Side-chain substitutions in a minibinder against GDP-mannose pyrophosphatase

The target was a bacterial GDP-mannose pyrophosphatase.

Target sequence: MPRKPQHPECLSRRLSYQGRKFGFEVATLRLPNGVEGELETIRHPGGAMAVPVAADGRFVLVRQYRFPMGEWLLEFPAGTVEAGEAPEGTIRRELEEETGFRAHHWDFLGDFPLTPGYSDEYIHAYLARELEPLDDPPAQDDDEDLETVLLTGEELMAAARAGEADAKTLGGYLLVRGRLG

Starting minibinder sequence: GYVYTADGVLMFDPNGKFTIAFQIYQAKLDYRLRASLAVETYKKTGDKEKLKKYLKWATKRFIKNMKRILAQ

The predicted pose of the binder on its target:
Amino acid sequence: MPRKPQHPECLSRRLSYQGRKFGFEVATLRLPNGVEGELETIRHPGGAMAVPVAADGRFVLVRQYRFPMGEWLLEFPAGTVEAGEAPEGTIRRELEEETGFRAHHWDFLGDFPLTPGYSDEYIHAYLARELEPLDDPPAQDDDEDLETVLLTGEELMAAARAGEADAKTLGGYLLVRGRLG
Amino acid sequence: GYVYTADGVLMFDPNGKFTIAFQIYQAKLDYRLRASLAVETYKKTGDKEKLKKYLKWATKRFIKNMKRILAQ
Repeated sequence: MPRKPQHPECLSRRLSYQGRKFGFEVATLRLPNGVEGELETIRHPGGAMAVPVAADGRFVLVRQYRFPMGEWLLEFPAGTVEAGEAPEGTIRRELEEETGFRAHHWDFLGDFPLTPGYSDEYIHAYLARELEPLDDPPAQDDDEDLETVLLTGEELMAAARAGEADAKTLGGYLLVRGRLG
Repeated sequence: GYVYTADGVLMFDPNGKFTIAFQIYQAKLDYRLRASLAVETYKKTGDKEKLKKYLKWATKRFIKNMKRILAQ
């Protein structure tokens, strides 16, 4: 039999901090070569994102302030999966809240890890089509007045090359390209 | 460098913020999209009250966007 790939062995782990959204964990590992080290991990409940496509083929994005970056970024709508919620349920709700649109057609695009070097966060990505403006969209008074932005794929890629878009947004765009046709 | 829409509107100023021209471009595009969807829905359903409601909502959103842009 061919030799199996080896991976680090977890000797111990401890939760150093538990926040509202995520936990900070430290593990002691033994590498295949016998060396011991520590690995820091952010435990995350997971995220869901929508790739919303308007009737004219433009994507619907939001402009979101990301405090750790100190920047406004272009992002596909997304939210943290809450306890007791399926990822599709999360993103159906988040799309309406963030954009004021309801989508009548949803396709699963895939799951992917986001930052596996330090977090176990997965993003569950969905294509959202047949957008309808809400009659009475959910109130997003003070902290959720997100600006929607309508971009072609070419405009999105140009903004991304300029450093204005985040990684999950690029991932969602790549997953959807062959599906739209 | 400089990033433009397909119609030649500059998207970002030197500080990485949306230009006023781009914000106005987006507000108009948002209105046109919502108005087009309202008309298309009316063609499928014949619901005049929903058409009026969606167009009123699109107009209200456009005014909100323009007020935000002009307050800069």

All structures and changes in binding described here were computed, and none was checked by experiment.

The first step was p.Phe18Leu, in a binder loop where the phenylalanine lay against target residues Arg63, Leu74, Glu147 and Val149. Predicted affinity was essentially unchanged, and the starting sequence remained the working design. The smaller leucine reached only Arg63, but the binder shifted and made contacts elsewhere, including a hydrogen bond from its Tyr25 to target Arg58. These may have offset the loss.

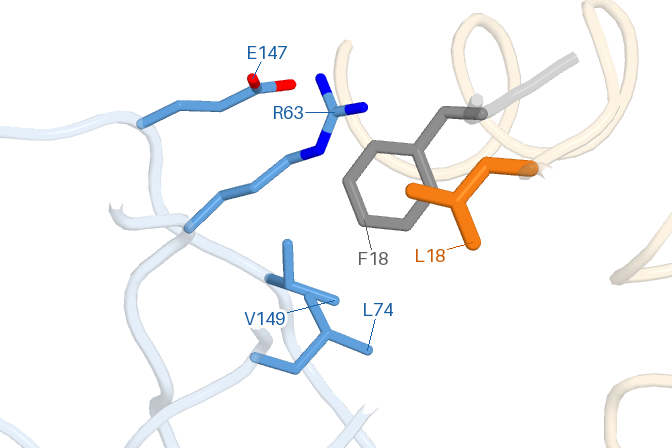
The p.Phe18Leu site is shown with the old side chain in gray, the new one in orange, and target Arg63, Leu74, Glu147 and Val149 in blue. Dashes in these pictures mark polar contacts in a single prediction; the discussion ignores those that don't recur across predictions.

Next came p.Gln26Met/p.Lys64Tyr. In the binder's first helix, Gln26 touched target Val149 and Leu150 and hydrogen-bonded to the Leu150 backbone; Lys64, in the second helix, had no steady partner. Predicted affinity decreased sharply. Methionine retained only the Val149 contact, while tyrosine grazed target Asp141, Asp142 and Asp143. Methionine cannot donate a side-chain hydrogen bond, a plausible cause, although the two substitutions were not separated.

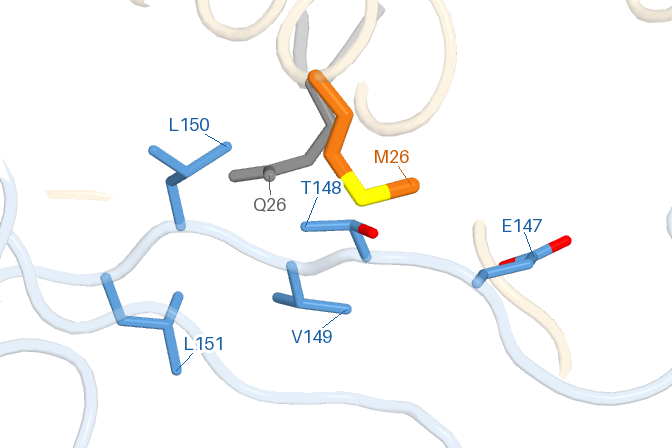
The p.Gln26Met site is shown with target residues Glu147 through Leu151.

The third step made p.Gln26Tyr alone, replacing the same glutamine beside the target's Val149 and Leu150. A large decrease in predicted affinity followed. The binder could not be placed reliably, so its new contacts were unknown. A rigid aromatic ring may have been unable to fit where the slender amide had reached the target backbone.

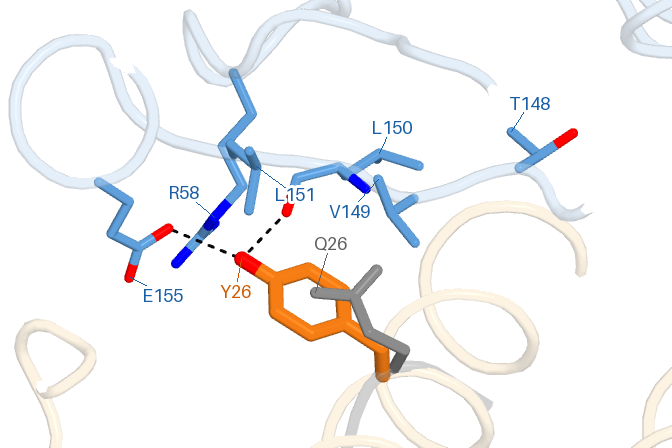
The p.Gln26Tyr site is shown with target Arg58, Thr148 through Leu151, and Glu155.

In p.Val3Leu/p.Arg34Asn, the binder's loop residue Val3 had rested on target Ala158, and its first-helix Arg34 on target Phe101. The pair decreased predicted affinity and was discarded. Leucine added a contact with target Ala162, but asparagine only brushed Phe101. Arginine's long side chain can cover an aromatic surface, and shortening it may have cost more than the leucine supplied.

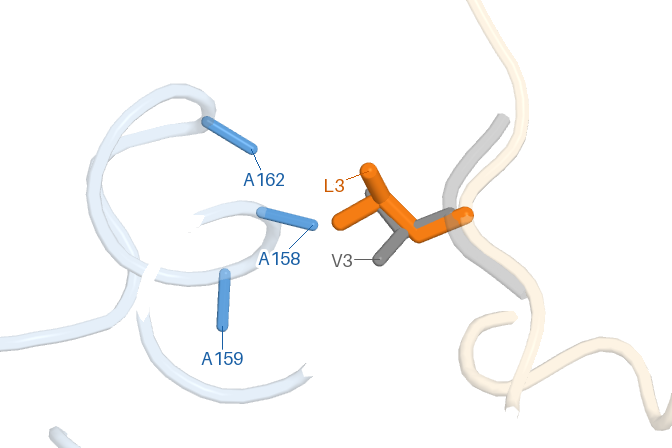
The p.Val3Leu site is shown with target Ala158, Ala159 and Ala162.

The fifth step, p.Trp57Met/p.Lys64His, altered the second helix, where Trp57 lay against target Pro137 and Lys64 had no lasting contact. Predicted affinity held about level, so the working design stood. Methionine skimmed target Asp135 and Pro137, whereas histidine touched target Asp142 and hydrogen-bonded to its backbone. A loss and a gain may have canceled, or both may have mattered little.

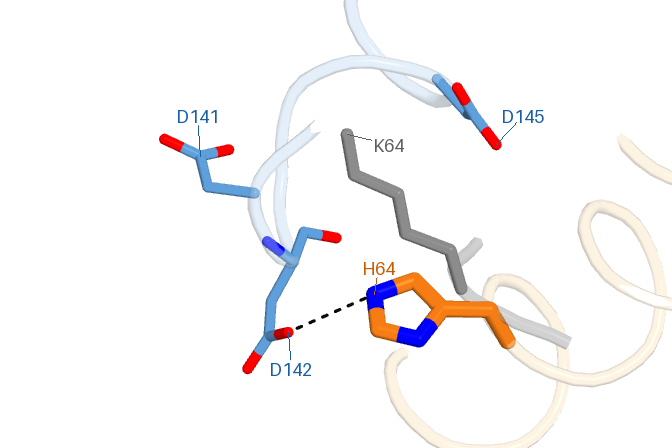
The p.Lys64His site is shown with target Asp141, Asp142 and Asp145.

The substitutions p.Tyr4His/p.Leu29Tyr replaced a loop tyrosine that grazed target Glu155 and a first-helix leucine seated against target Arg58 and Leu150. There was a steep decrease in predicted affinity. Histidine still grazed Glu155, and the new tyrosine kept both of leucine's partners while adding a hydrogen bond to target Asp56. These contacts did not explain the result.

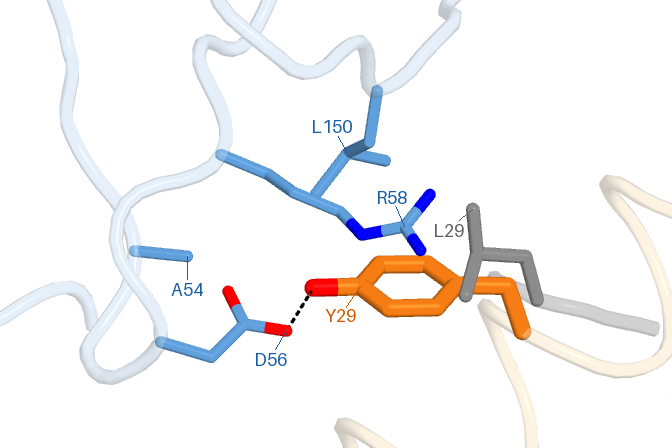
The p.Leu29Tyr site is shown with target Ala54, Asp56, Arg58 and Leu150.

The seventh step was p.Thr5Tyr, at a loop residue in marginal contact with target Glu155. Predicted affinity increased, and this variant became the working design. Tyr5 itself had no steady partner, but the binder shifted, bringing its Tyr4 against target Glu155 and Ala158. Binder Ala6 traded a backbone hydrogen bond to Glu155 for simple contact, and Val3 left Ala158. The benefit was probably indirect, arising from how the loop was seated.

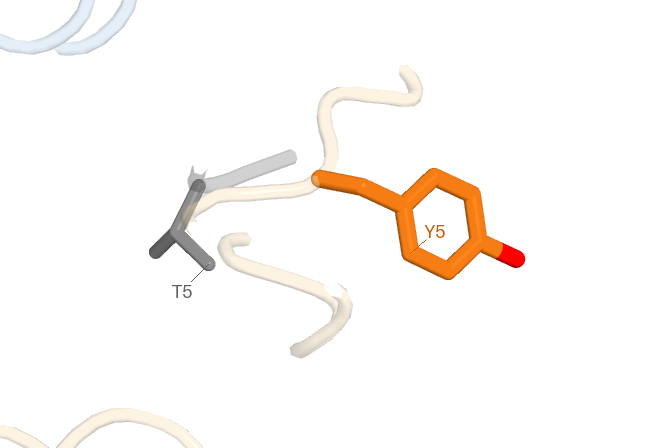
The previous binder is laid onto the p.Thr5Tyr pose, with no target residue near enough to the site to be drawn.

In the same loop, p.Tyr2Asp removed a ring that lay against target Arg161 and Ala162. No appreciable change in predicted affinity resulted, and the substitution was not kept. Aspartate found no steady partner, even in the positively charged Arg161. The ring's contacts, so near the end of the binder chain, had apparently contributed little.

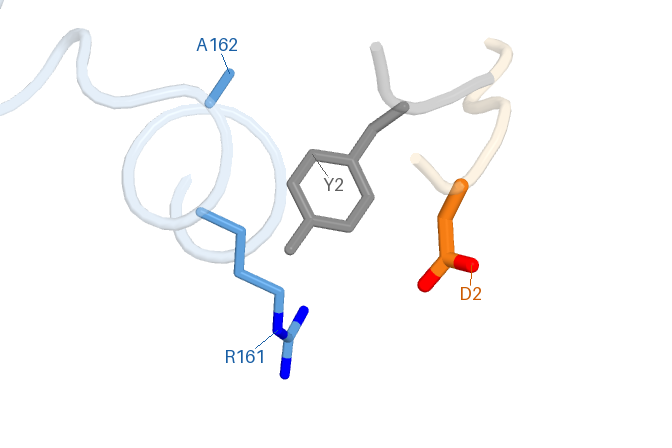
The p.Tyr2Asp site is shown with target Arg161 and Ala162.

The ninth step combined p.Thr41Ile/p.Asn65Arg, one in each helix. Thr41 had only brushed target Pro133, and Asn65 target Glu147. The pair increased predicted affinity and was carried forward. Isoleucine settled against target Glu132 and Pro133, while arginine formed a salt bridge with Glu147 and a hydrogen bond to the backbone of target Thr148. Both larger side chains seemed to close gaps with suitable chemistry, though their separate contributions were unknown.

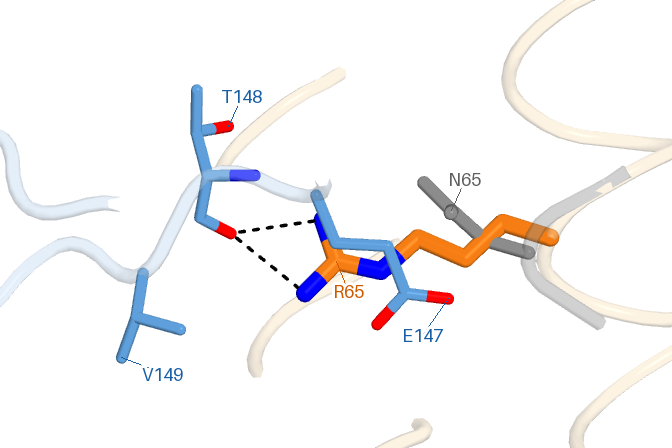
The p.Asn65Arg site is shown with target Glu147, Thr148 and Val149.

With p.Ala6Ile/p.Gln26Leu, the binder exchanged a loop alanine touching target Glu155 and the glutamine bonded to the target's Leu150 backbone. Predicted affinity decreased greatly. Isoleucine kept the Glu155 contact, but leucine, like methionine earlier, touched only target Val149. Although the isoleucine could have contributed, the recurring pattern suggested that nonpolar bulk could not replace the glutamine's hydrogen bond.

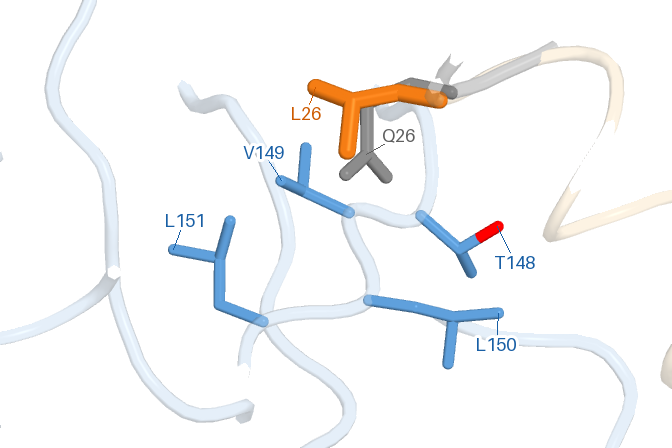
The p.Gln26Leu site is shown with target Thr148, Val149, Leu150 and Leu151.

The eleventh step was p.Arg34Ser/p.Lys53Glu. In the working design, Arg34 covered target Phe101 and hydrogen-bonded to the target's Thr99 backbone, while second-helix Lys53 touched target Pro137 and formed a salt bridge with Asp136. The result was a large decrease in predicted affinity. Serine made only glancing contacts, and glutamate sat near the like-charged target Asp135. Lost reach and charge repulsion were both plausible causes.

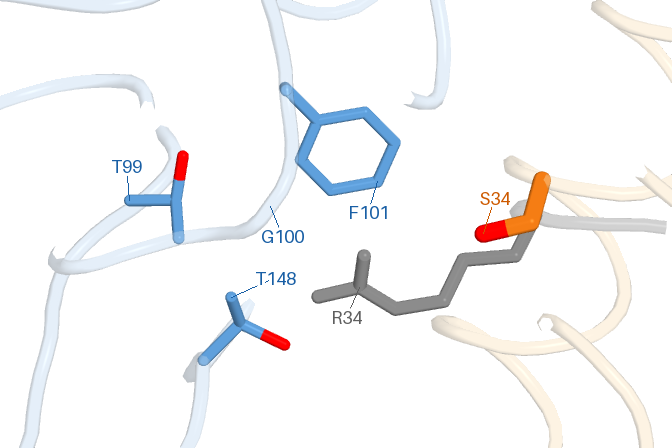
The p.Arg34Ser site is shown with target Thr99, Gly100, Phe101 and Thr148.

Two first-helix residues changed in p.Tyr25Gln/p.Leu29Val. Tyr25 had hydrogen-bonded to target Arg58, and Leu29 had rested against Arg58 and target Leu150. Predicted affinity decreased, and neither substitution was kept. Glutamine made no lasting contact, while valine retained both partners. The missing hydrogen bond may have been responsible, as may a looser fit of the shorter, branched valine.

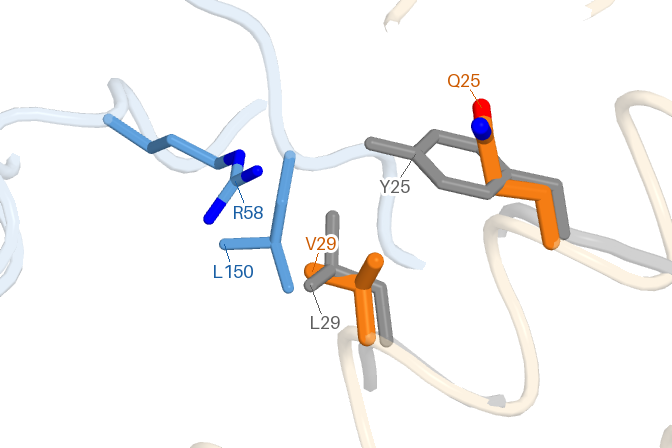
The p.Tyr25Gln/p.Leu29Val sites are shown with target Arg58 and Leu150.

The thirteenth step, p.Lys53Leu/p.Tyr54Lys, replaced the lysine that paired with target Asp136 and touched Pro137, along with a tyrosine lying against target Pro133 and Pro137. An increase in predicted affinity made this the working design. Leu53 rested on target Asp135. Lys54 lay along target Glu132, Pro133 and Asp135, forming a salt bridge with Glu132 and a hydrogen bond to the Pro133 backbone. Elsewhere, binder Asp7 gained a salt bridge with target Arg58. The positive charge may have been better placed at position 54, though neither substitution was tested alone.

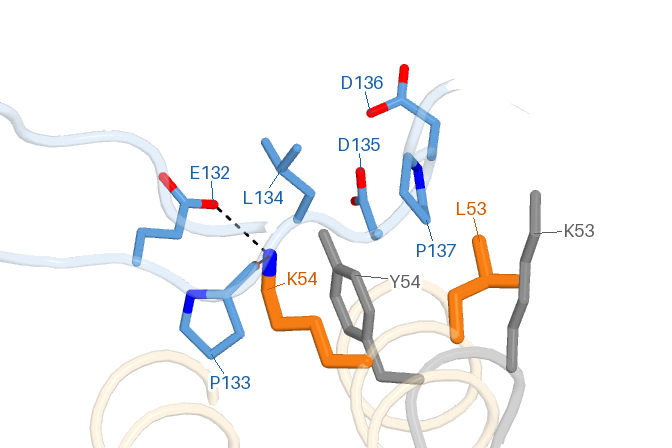
The p.Lys53Leu/p.Tyr54Lys sites are shown with target residues Glu132 through Pro137.

Nearby in the second helix, p.Lys50Arg replaced a lysine touching target Asp135. Predicted affinity stayed much the same, and lysine was retained. Arginine formed salt bridges with target Glu132 and Asp135, but binder Arg34 lost contact with target Pro133, and binder Trp57 with Asp135. With binder Lys54 already serving this acidic patch, further exposed salt bridges may have added little.

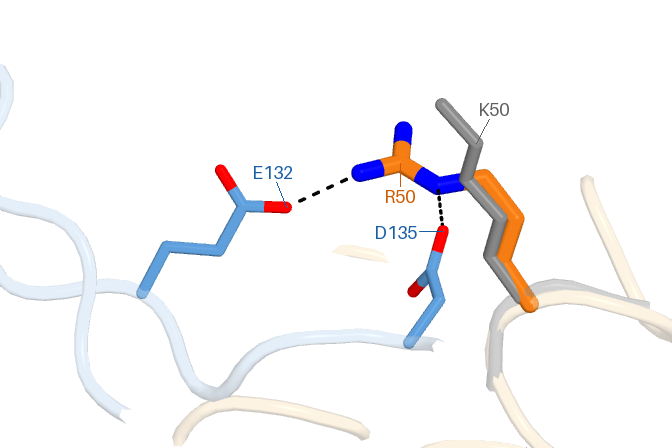
The p.Lys50Arg site is shown with target Glu132 and Asp135.

The fifteenth step, p.Arg68Asn, removed a second-helix arginine that formed a salt bridge with target Glu147. It left predicted affinity about where it had been and was not adopted. Asparagine scarcely reached the glutamate. Binder Arg65 also paired with Glu147, which may have made Arg68 dispensable.

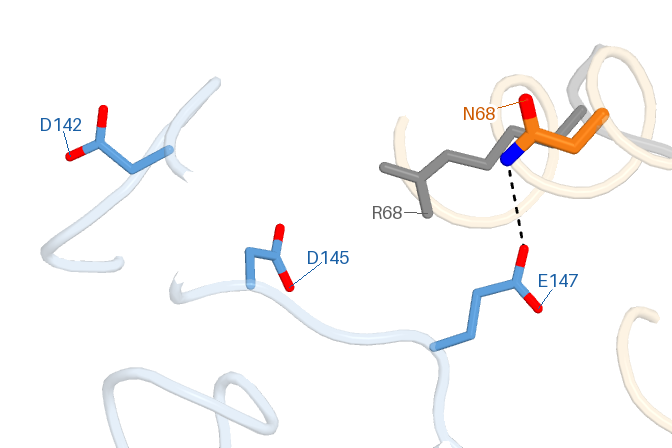
The p.Arg68Asn site is shown with target Asp142, Asp145 and Glu147.

The best design overall came from the thirteenth step and carried p.Thr5Tyr/p.Thr41Ile/p.Lys53Leu/p.Tyr54Lys/p.Asn65Arg. Its predicted affinity was far higher than at the start, and its interface was modelled with confidence.

Final minibinder sequence: GYVYYADGVLMFDPNGKFTIAFQIYQAKLDYRLRASLAVEIYKKTGDKEKLKLKLKWATKRFIKRMKRILAQ

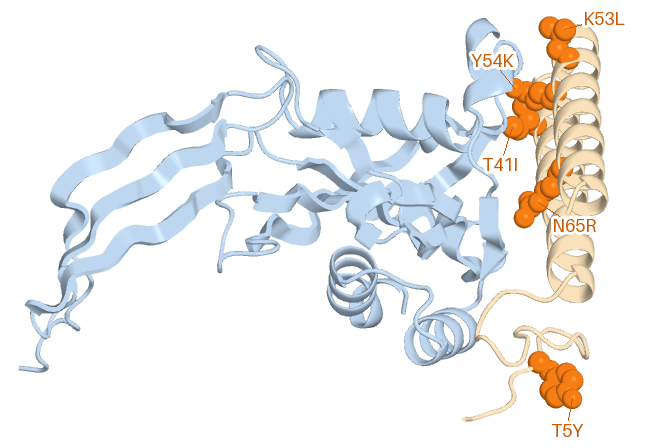
The final complex is shown with the target in pale blue, the binder in pale orange, and side chains that differ from the start as orange spheres.

For this target, the predictions favored a first helix anchored by glutamine at binder position 26, hydrogen-bonded to the target's Leu150 backbone. Around it, they favored binder Leu29 and Leu33 against Leu150, Tyr25 near target Arg58, and a long arginine at position 34 over target Phe101, although most of that support came from paired substitutions and Leu33 was never varied. In the binder loop, tyrosine at position 5 was preferred, apparently for helping Tyr4 settle against the target helix at Ala158.

Along the target's acidic stretches, the predictions favored long, positive side chains that also reached the backbone: binder Lys54 at Glu132 and Pro133, and Arg65 at Glu147 and Thr148, accompanied by nonpolar Ile41 and Leu53. Extra salt bridges from binder positions 50 and 68 made little predicted difference. The changes to avoid, by these predictions, were nonpolar or aromatic residues at position 26 and, less certainly, short side chains at 34, a larger or smaller residue at 29, and negative charge at 53 beside target Asp135.